The surface this binder covers, on a thioesterase domain-containing protein from Flavobacteriales, is made of a stretch of β-strand, part of a neighbouring helix and the loop that follows it. It is rich in isoleucine, with a tyrosine and an aspartate along the strand.

The target sequence is: MYTLNIKYIDIGINTLVAKMLVSKKLLQPMGYLHGGATIALAESVGSALSIINLNQNNLNVFNIEISANHIRNVRNGIIFANSKIIHKGEKIHFIKINIYNKHKNIISFCKMTNIIIPKKKI

The starting design, a helical minibinder of 88 residues, is: DEALEELEQRIERFAPFLKRVDEFSPEEARVIINVGDSFAVYVPRKVARLARRGGEGGERLARKVEELEGQFALLVKRLARRRRRERQ

The two are predicted to dock like this:
């Protein structure tokens, strides 16, 4: 299975922006971007955002919940995911992700919950 | 104008992460490097586009472009240094 070509293009303290090309391989049978690909983009940028906000190198991030409301279909072009931590606890991050096209039209509203747990030592 | 200000703000937001890149874990550094790789493509393209627009804000635009090119050179050096460390 091919990998998604997700690139991170803008970074702040509580924000991370990614982009992804809508290639033909990502389309569902009616010719629109598959909802699963949209969720994968959101999870990628949201998990990376949690990772860059860890204060210790002995911690892991684990996504326990992700949801998406798909508003607009897309067939091609580049889409953007703007993620923001809206709650940053010691053990939990709540993240909002807006996915949009080059015209700033919303494609999906997403949110996710990540837990922060210690790495196992071997 | 807005395009120049946007580019400057993106670099300014990125700079603190790059300044401290050696303090990040390998997983954190990979995210920062991915952002830096995107800038390596984007910044030269955007600078060239802004230069072609040349007539608006002339002297101020030229000064800002020079500053951004300097910041970009520093980004490239730090990314290359961190990338080499990941091979150790």
């Amino acid at each position: 299975m091919y990998t998604l070509n997700i690139k991170y293009i803008d970074i702040g303290i509580n924000t991370l922006v990614a982009k992804m090309l809508v290639s033909k391989k990502l389309l569902q049978p009616m010719g629109y971007l598959h909802g699963g690909a949209t969720i994968a983009l959101a999870e990628s940028v949201g998990s990376a955002l949690s990772i860059i906000n860890l204060n210790q190198n002995n911690l892991n991030v684990f996504n326990i919940e992700i949801s998406a409301n798909h508003i607009r279909n897309v067939r091609n072009g580049i889409i953007f995911a703007n993620s923001k931590i809206i709650h940053k606890g010691e053990k939990i991050h709540f993240i909002k992700i807006n996915i949009y096209n080059k015209h700033k039209n919303i494609i999906s509203f997403c949110k996710m919950t990540n837990i922060i747990i210690p790495k196992k030592k071997i | 104008d807005e395009a120049l200000e946007e580019l400057e703000q993106r670099i300014e937001r990125f700079a603190p992460f790059l300044k401290r890149v050696d303090e990040f874990s390998p997983e954190e550094a990979r995210v920062i490097i991915n952002v830096g790789d995107s800038f390596a493509v984007y910044v030269p393209r955007k600078v060239a586009r802004l230069a072609r627009r040349g007539g608006e804000g002339g002297e101020r635009l030229a000064r800002k472009v020079e500053e951004l090119e300097g910041q970009f050179a520093l980004l490239v050096k730090r990314l290359a240094r961190r990338r080499r460390r990941e091979r150790q």

All structures and shifts in binding here are computed from modelled interfaces, not measured.

At the outset, the binder's first helix sets Arg10, Arg13, Phe14 and Phe17 along the target strand from Ile9 to Gly12. Its second helix brings Glu28 and Val31 to the target helix, and Asn34, Val35 and Ser38 to the strand around Tyr8. Each variant is built on, and compared with, the best design so far, which I call the template.

Per the model, binding after F14M moves downward. The binder's Phe14 rests against target Ile11, and with methionine there the binder has no reliable placement. A flexible chain is probably a poor substitute for a broad, rigid ring. The starting design stays the template.

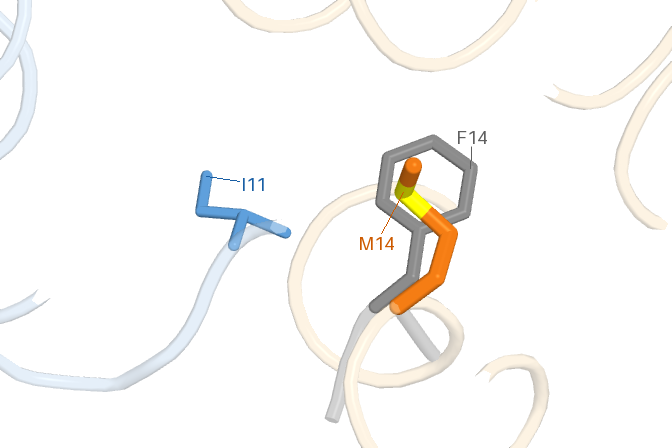
F14M beside target Ile11, with the old side chain in gray, the new one in orange and the target's residues in blue. Here and below, any dashes link polar atoms that lie close in one sampled model; the text counts only contacts that most of the models share.

Predicted binding under F17K is severely impaired. Phe17, a turn further along the first helix, covers target Ile11 and Gly12, whereas the lysine variant cannot be placed with confidence. Putting a charge over this nonpolar patch is the likely cost, and the change is dropped.

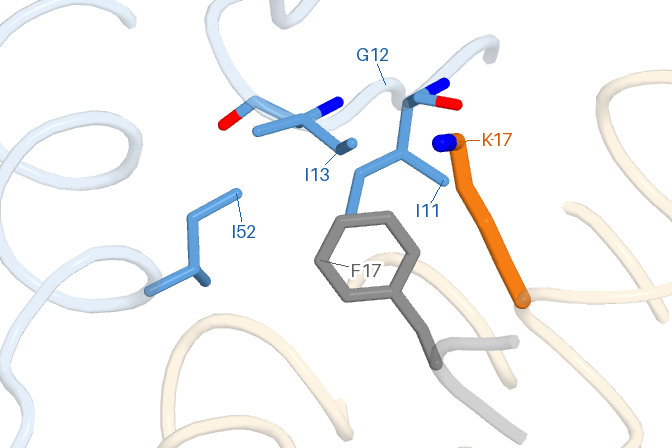
F17K, laid onto the template's pose, with target Ile11, Gly12, Ile13 and Ile52.

Next comes V76A, and computed binding is enhanced by it. The position is on the binder's third helix, where neither valine nor alanine keeps any contact with the target, so the interface does not explain the gain. This variant becomes the template.

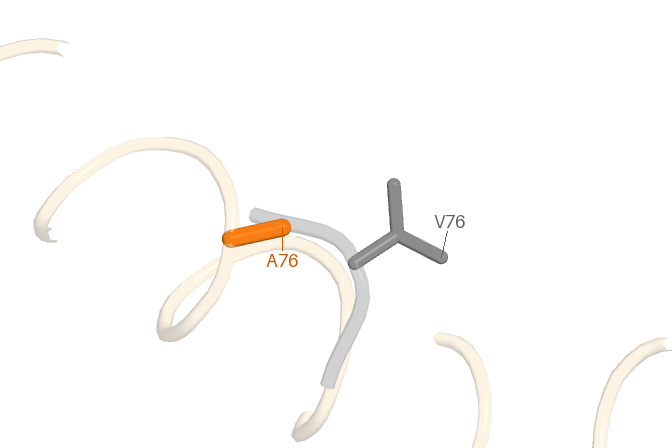
V76A, with the earlier binder laid onto the variant's pose and no target residue near enough to draw.

If S38N is made, the binder is expected to bind worse. Ser38, on the second helix, hydrogen-bonds to the backbone of target Tyr8 and touches Ile9. Asparagine keeps only the Ile9 contact. Its amide may lack a partner in this setting, which would make it costly to withdraw from water. The template keeps serine.

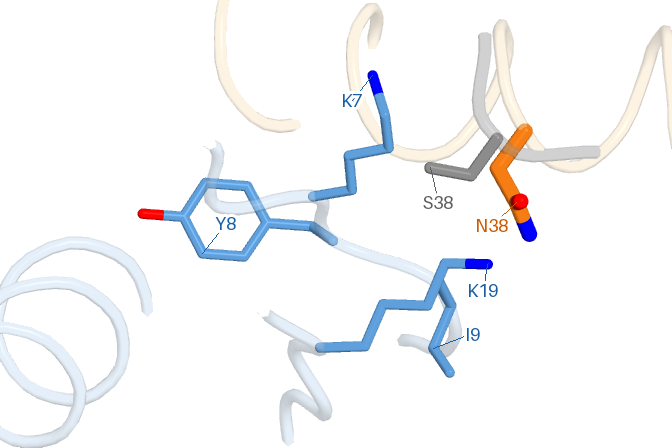
S38N with target Lys7, Tyr8, Ile9 and Lys19.

Adding A3E should make binding much weaker, by the model's estimate. Ala3, near the start of the first helix, has no lasting contact with the target, yet glutamate leaves the whole complex uncertain. The contacts offer no reason, and alanine stays.

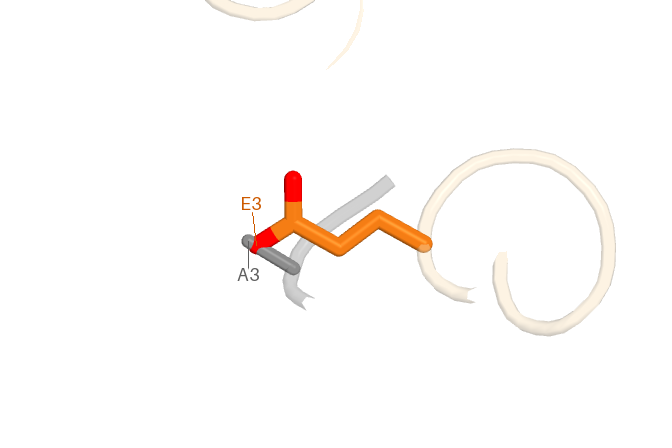
A3E, with no target residue close enough to be drawn.

E28Q+N34E+V35A is predicted to bind more tightly than the template. All three changes lie on the second helix. Where Glu28 only leaned on target Ile51, Gln28 also hydrogen-bonds to the backbone of Ile51 and Leu54. Glu34 stays against target Tyr8 but lacks Asn34's backbone bond, and Ala35 merely grazes Tyr8 and Ile11, which valine met fully. Glutamine is a plausible source of the gain, since its amide can donate to backbone carbonyls as a carboxylate cannot, but it is not tested alone. All three go into the template.

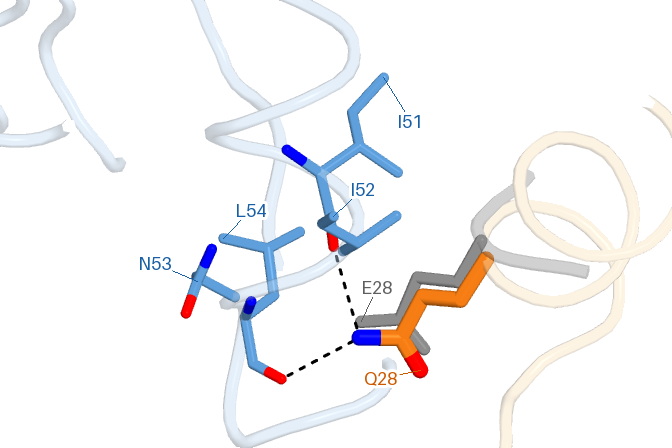
E28Q with target Ile51, Ile52, Asn53 and Leu54.

After F14E+F17M+A35G, modelled binding falls sharply. In the template both phenylalanines lie on target Ile11, with Phe17 also reaching Gly12 and Ile13, while the variant has no dependable binding mode. Losing both rings and bringing in a charge probably spoils this hydrophobic cluster, and glycine may loosen the second helix as well. None is kept.

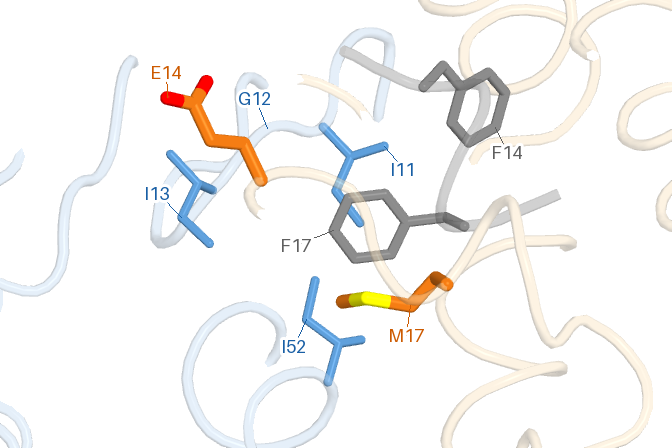
F14E+F17M with target Ile11, Gly12, Ile13 and Ile52.

Under Q28S, binding is predicted to be impaired. Serine retains the bond to the backbone of target Ile51, loses the one to Leu54, and sits against Ile52. Elsewhere the binder's Phe14, Val31 and Glu34 pick up contacts, but Glu27 leaves target Ile51 and Ser38 loses its bond to Tyr8. Glutamine's length seems to let it bridge both backbone sites, and it remains in the template.

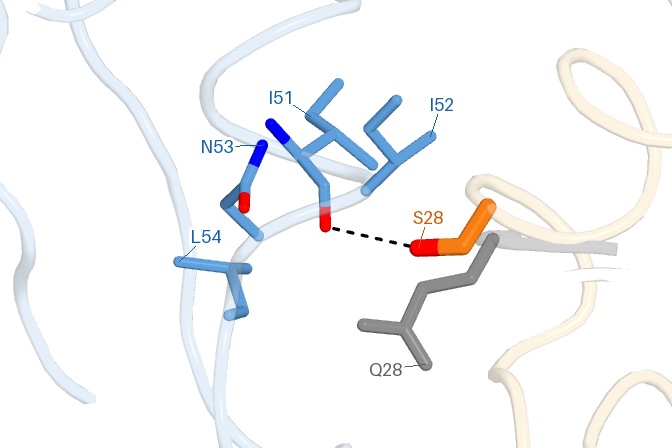
Q28S with target Ile51, Ile52, Asn53 and Leu54.

Now take A35D, which greatly diminishes computed binding. Ala35 just brushes target Tyr8 and Ile11, and with aspartate no convincing complex emerges. A carboxylate between those side chains would presumably shed water with little in return. The template is unchanged.

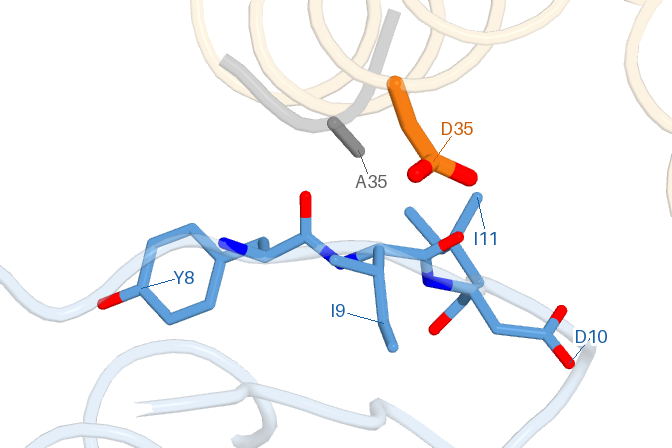
A35D, laid onto the template's pose, with target Tyr8, Ile9, Asp10 and Ile11.

If R10V+E34W+S38I is made, the model expects far worse binding. The binder's Arg10 bonds to the backbone of target Ile9 and forms a salt bridge with Asp10, Glu34 lies on target Tyr8, and Ser38 bonds to the Tyr8 backbone. With all three made hydrophobic, the binder's position is unresolved. Lost polar contacts and crowding could both contribute, and the set is discarded.

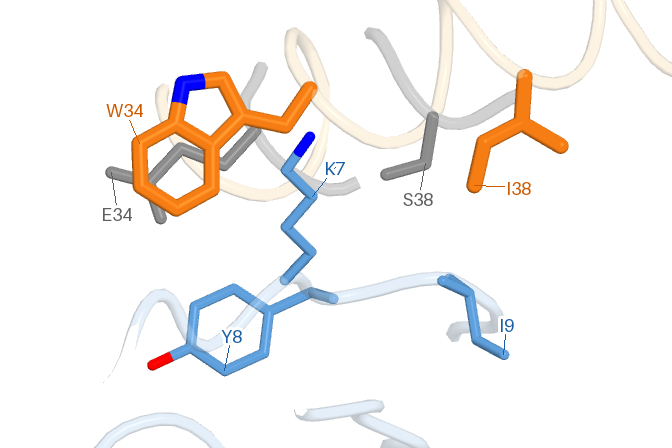
E34W+S38I, laid onto the template's pose, with target Lys7, Tyr8 and Ile9.

Adding F14V+Q28Y+V31L should make modelled binding much weaker. The variant finds no settled place on the target. It removes the ring from target Ile11 and the amide that bridges Ile51 and Leu54, and it enlarges the binder's Val31, which sits among target Tyr8, Ala48 and Ile52. Any of these might be responsible, and none is carried forward.

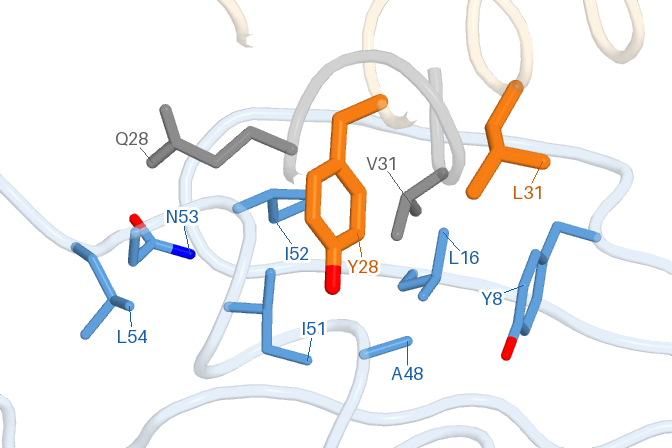
Q28Y+V31L, laid onto the template's pose, with target Tyr8, Leu16, Ala48, Ile51, Ile52, Asn53 and Leu54.

S38M is probably indistinguishable from the template in predicted binding. Methionine gives up the bond to target Tyr8 and keeps the Ile9 contact, while the binder's Val31 gains target Leu16. Serine's bond is therefore apparently dispensable, perhaps because a nonpolar chain against Ile9 compensates as an unpaired amide does not. The template still carries serine.

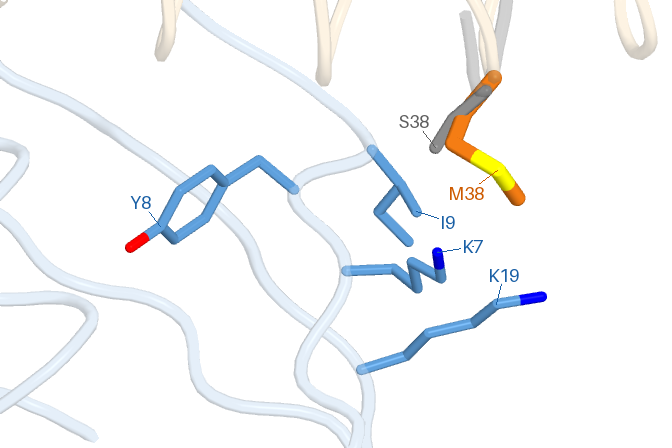
S38M with target Lys7, Tyr8, Ile9 and Lys19.

After R10Y, computed binding moves upward. Tyrosine loses arginine's salt bridge with target Asp10, but it still lies against that residue and still hydrogen-bonds to the Ile9 backbone. The binder's Phe14 now reaches Asp10 too. A rigid ring may make the same backbone bond with less loss of freedom than a long, mobile arginine. Tyr10 enters the template.

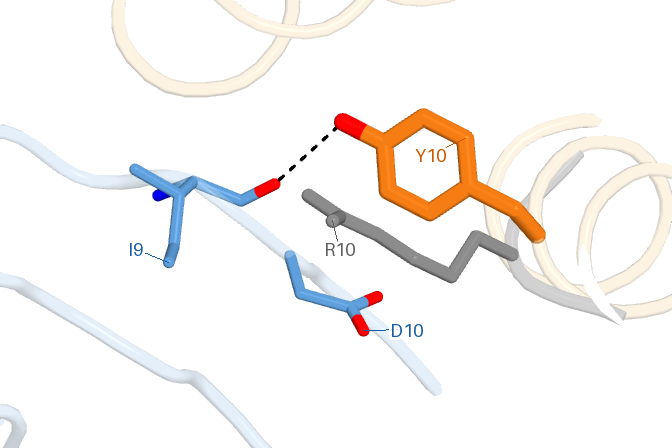
R10Y with target Ile9 and Asp10.

Predicted binding under A35V+S38N+R49E is improved. Alanine at 35 met only target Tyr8 and Ile11, whereas the restored valine spans Tyr8, Ile9, Asp10 and Ile11. Asn38 trades serine's bond to the Tyr8 backbone for one to Ile9, and position 49 stays clear of the target. The binder's Gln28 and Ile32 also gain target Ile52 and its Glu34 gains Lys7, while Phe14 slips off Asp10 and Val31 off Tyr8. Asparagine, unfavorable alone in an earlier template, now has a backbone partner, so its value may depend on its neighbours. The credit cannot be divided, and all three changes are kept.

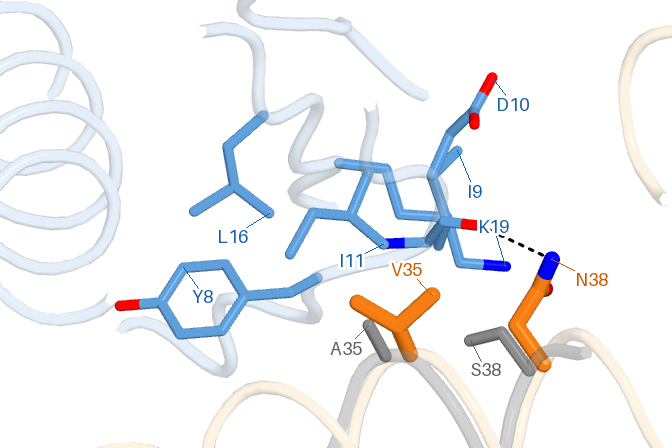
A35V+S38N with target Tyr8, Ile9, Asp10, Ile11, Leu16 and Lys19.

Consider E27P+D37N+E56S, which strongly diminishes modelled binding. Glu27, early in the second helix, rests on target Ile51, which proline hardly reaches. Positions 37 and 56 make no persistent contact before or after, but the binder's Glu34 loses both target Lys7 and the Tyr8 backbone bond it makes in this template. Proline may reshape the start of the helix and shift what follows, though it is not isolated here. The template stands.

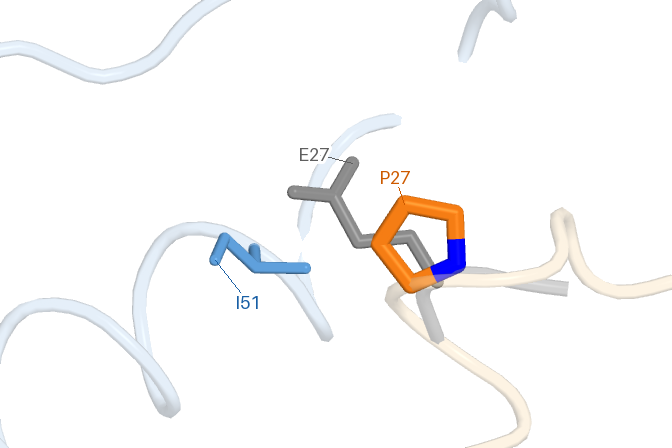
E27P beside target Ile51.

If E8L+P26I+V31I is made, the binder is expected to bind far worse. Of the three, only position 31 engages the target: valine touches Leu16 and Ala48, and isoleucine adds Ile51 and Ile52. The binder's Arg13 meanwhile loses target Gly12. More contact need not mean a better fit. The extra bulk could wedge the surfaces apart, or the other two changes could disturb the binder's own fold, and the contacts do not settle which. These changes are left behind.

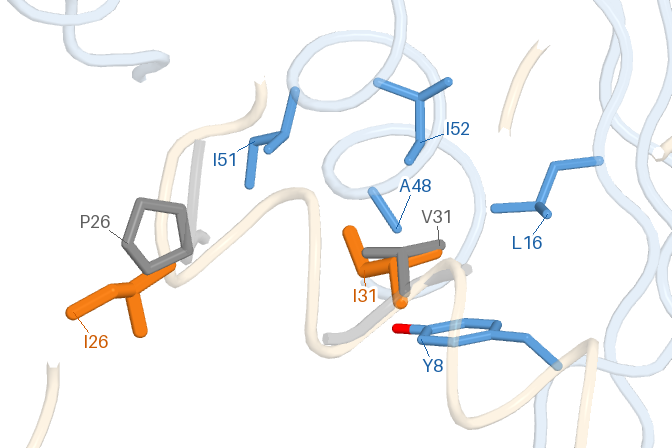
P26I+V31I with target Tyr8, Leu16, Ala48, Ile51 and Ile52.

Introducing Y10R should make binding weaker, according to the model. Arginine recovers the salt bridge with target Asp10 and keeps the bond to the Ile9 backbone, but tyrosine's packing against Asp10 is gone, and the binder's Asn38 loses its own bond to Ile9. The ring thus appears more useful than the charge in two different templates, and tyrosine stays.

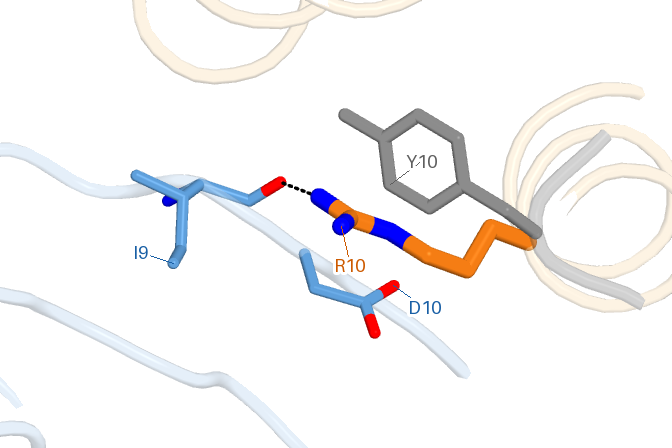
Y10R with target Ile9 and Asp10.

E56S is predicted to bind about as well as the template. Neither residue at this position on the second helix holds a contact with the target, although the binder's Arg13 loses target Gly12. This suggests that the large loss with E27P+D37N+E56S involves one or both of the other changes. Glutamate is retained.

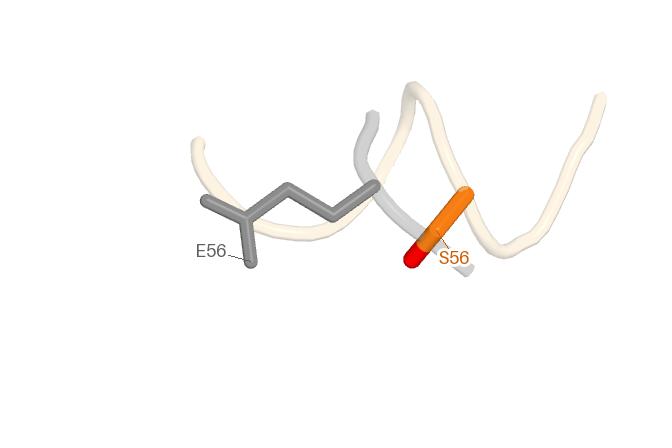
E56S, with no target residue close enough to be drawn.

The best design overall is the template that emerges from A35V+S38N+R49E. It differs from the start by R10Y+E28Q+N34E+S38N+R49E+V76A, with position 35 back at valine. It is predicted to bind far better than the starting design, and its interface is modelled with confidence.

Its sequence is: DEALEELEQYIERFAPFLKRVDEFSPEQARVIIEVGDNFAVYVPRKVAELARRGGEGGERLARKVEELEGQFALLAKRLARRRRRERQ

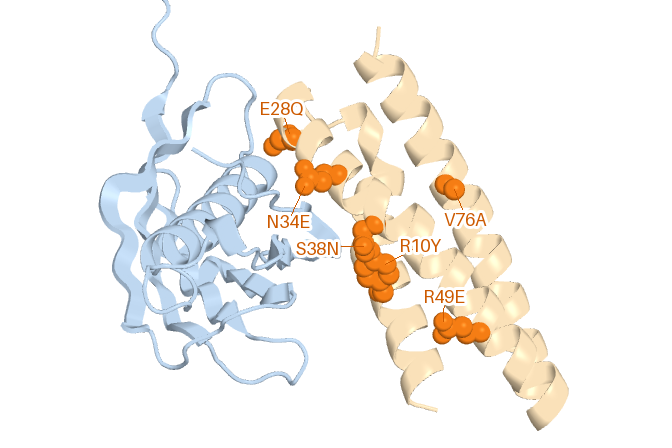
The whole final complex, with the target in pale blue, the binder in pale orange and the side chains that differ from the start as orange spheres.

What the predictions favor against this target is a hydrophobic centre flanked by hydrogen bonds to exposed backbone. On the binder's first helix, that means phenylalanines at 14 and 17 over target Ile11, and tyrosine in preference to arginine at 10, bonding to the Ile9 backbone while Arg13 supplies the salt bridge to Asp10. On the second helix, they favor a glutamine at 28 that reaches the backbone of both target Ile51 and Leu54, and compact nonpolar residues at 31 and 35, valines in the best design. The binder's Glu34 and Asn38 bond to the strand at target Tyr8 and Ile9, though asparagine appears useful only where its amide finds that partner.

The predictions argue against a charge at binder positions 17 or 35, losing the ring at 14, and shortening 28. Larger residues at 31, tryptophan at 34 and proline at 27 are suspect too, but are seen only alongside other changes. Positions away from the interface also deserve care, since the model disfavors glutamate at 3 and prefers alanine to valine at 76 for reasons the contacts do not reveal.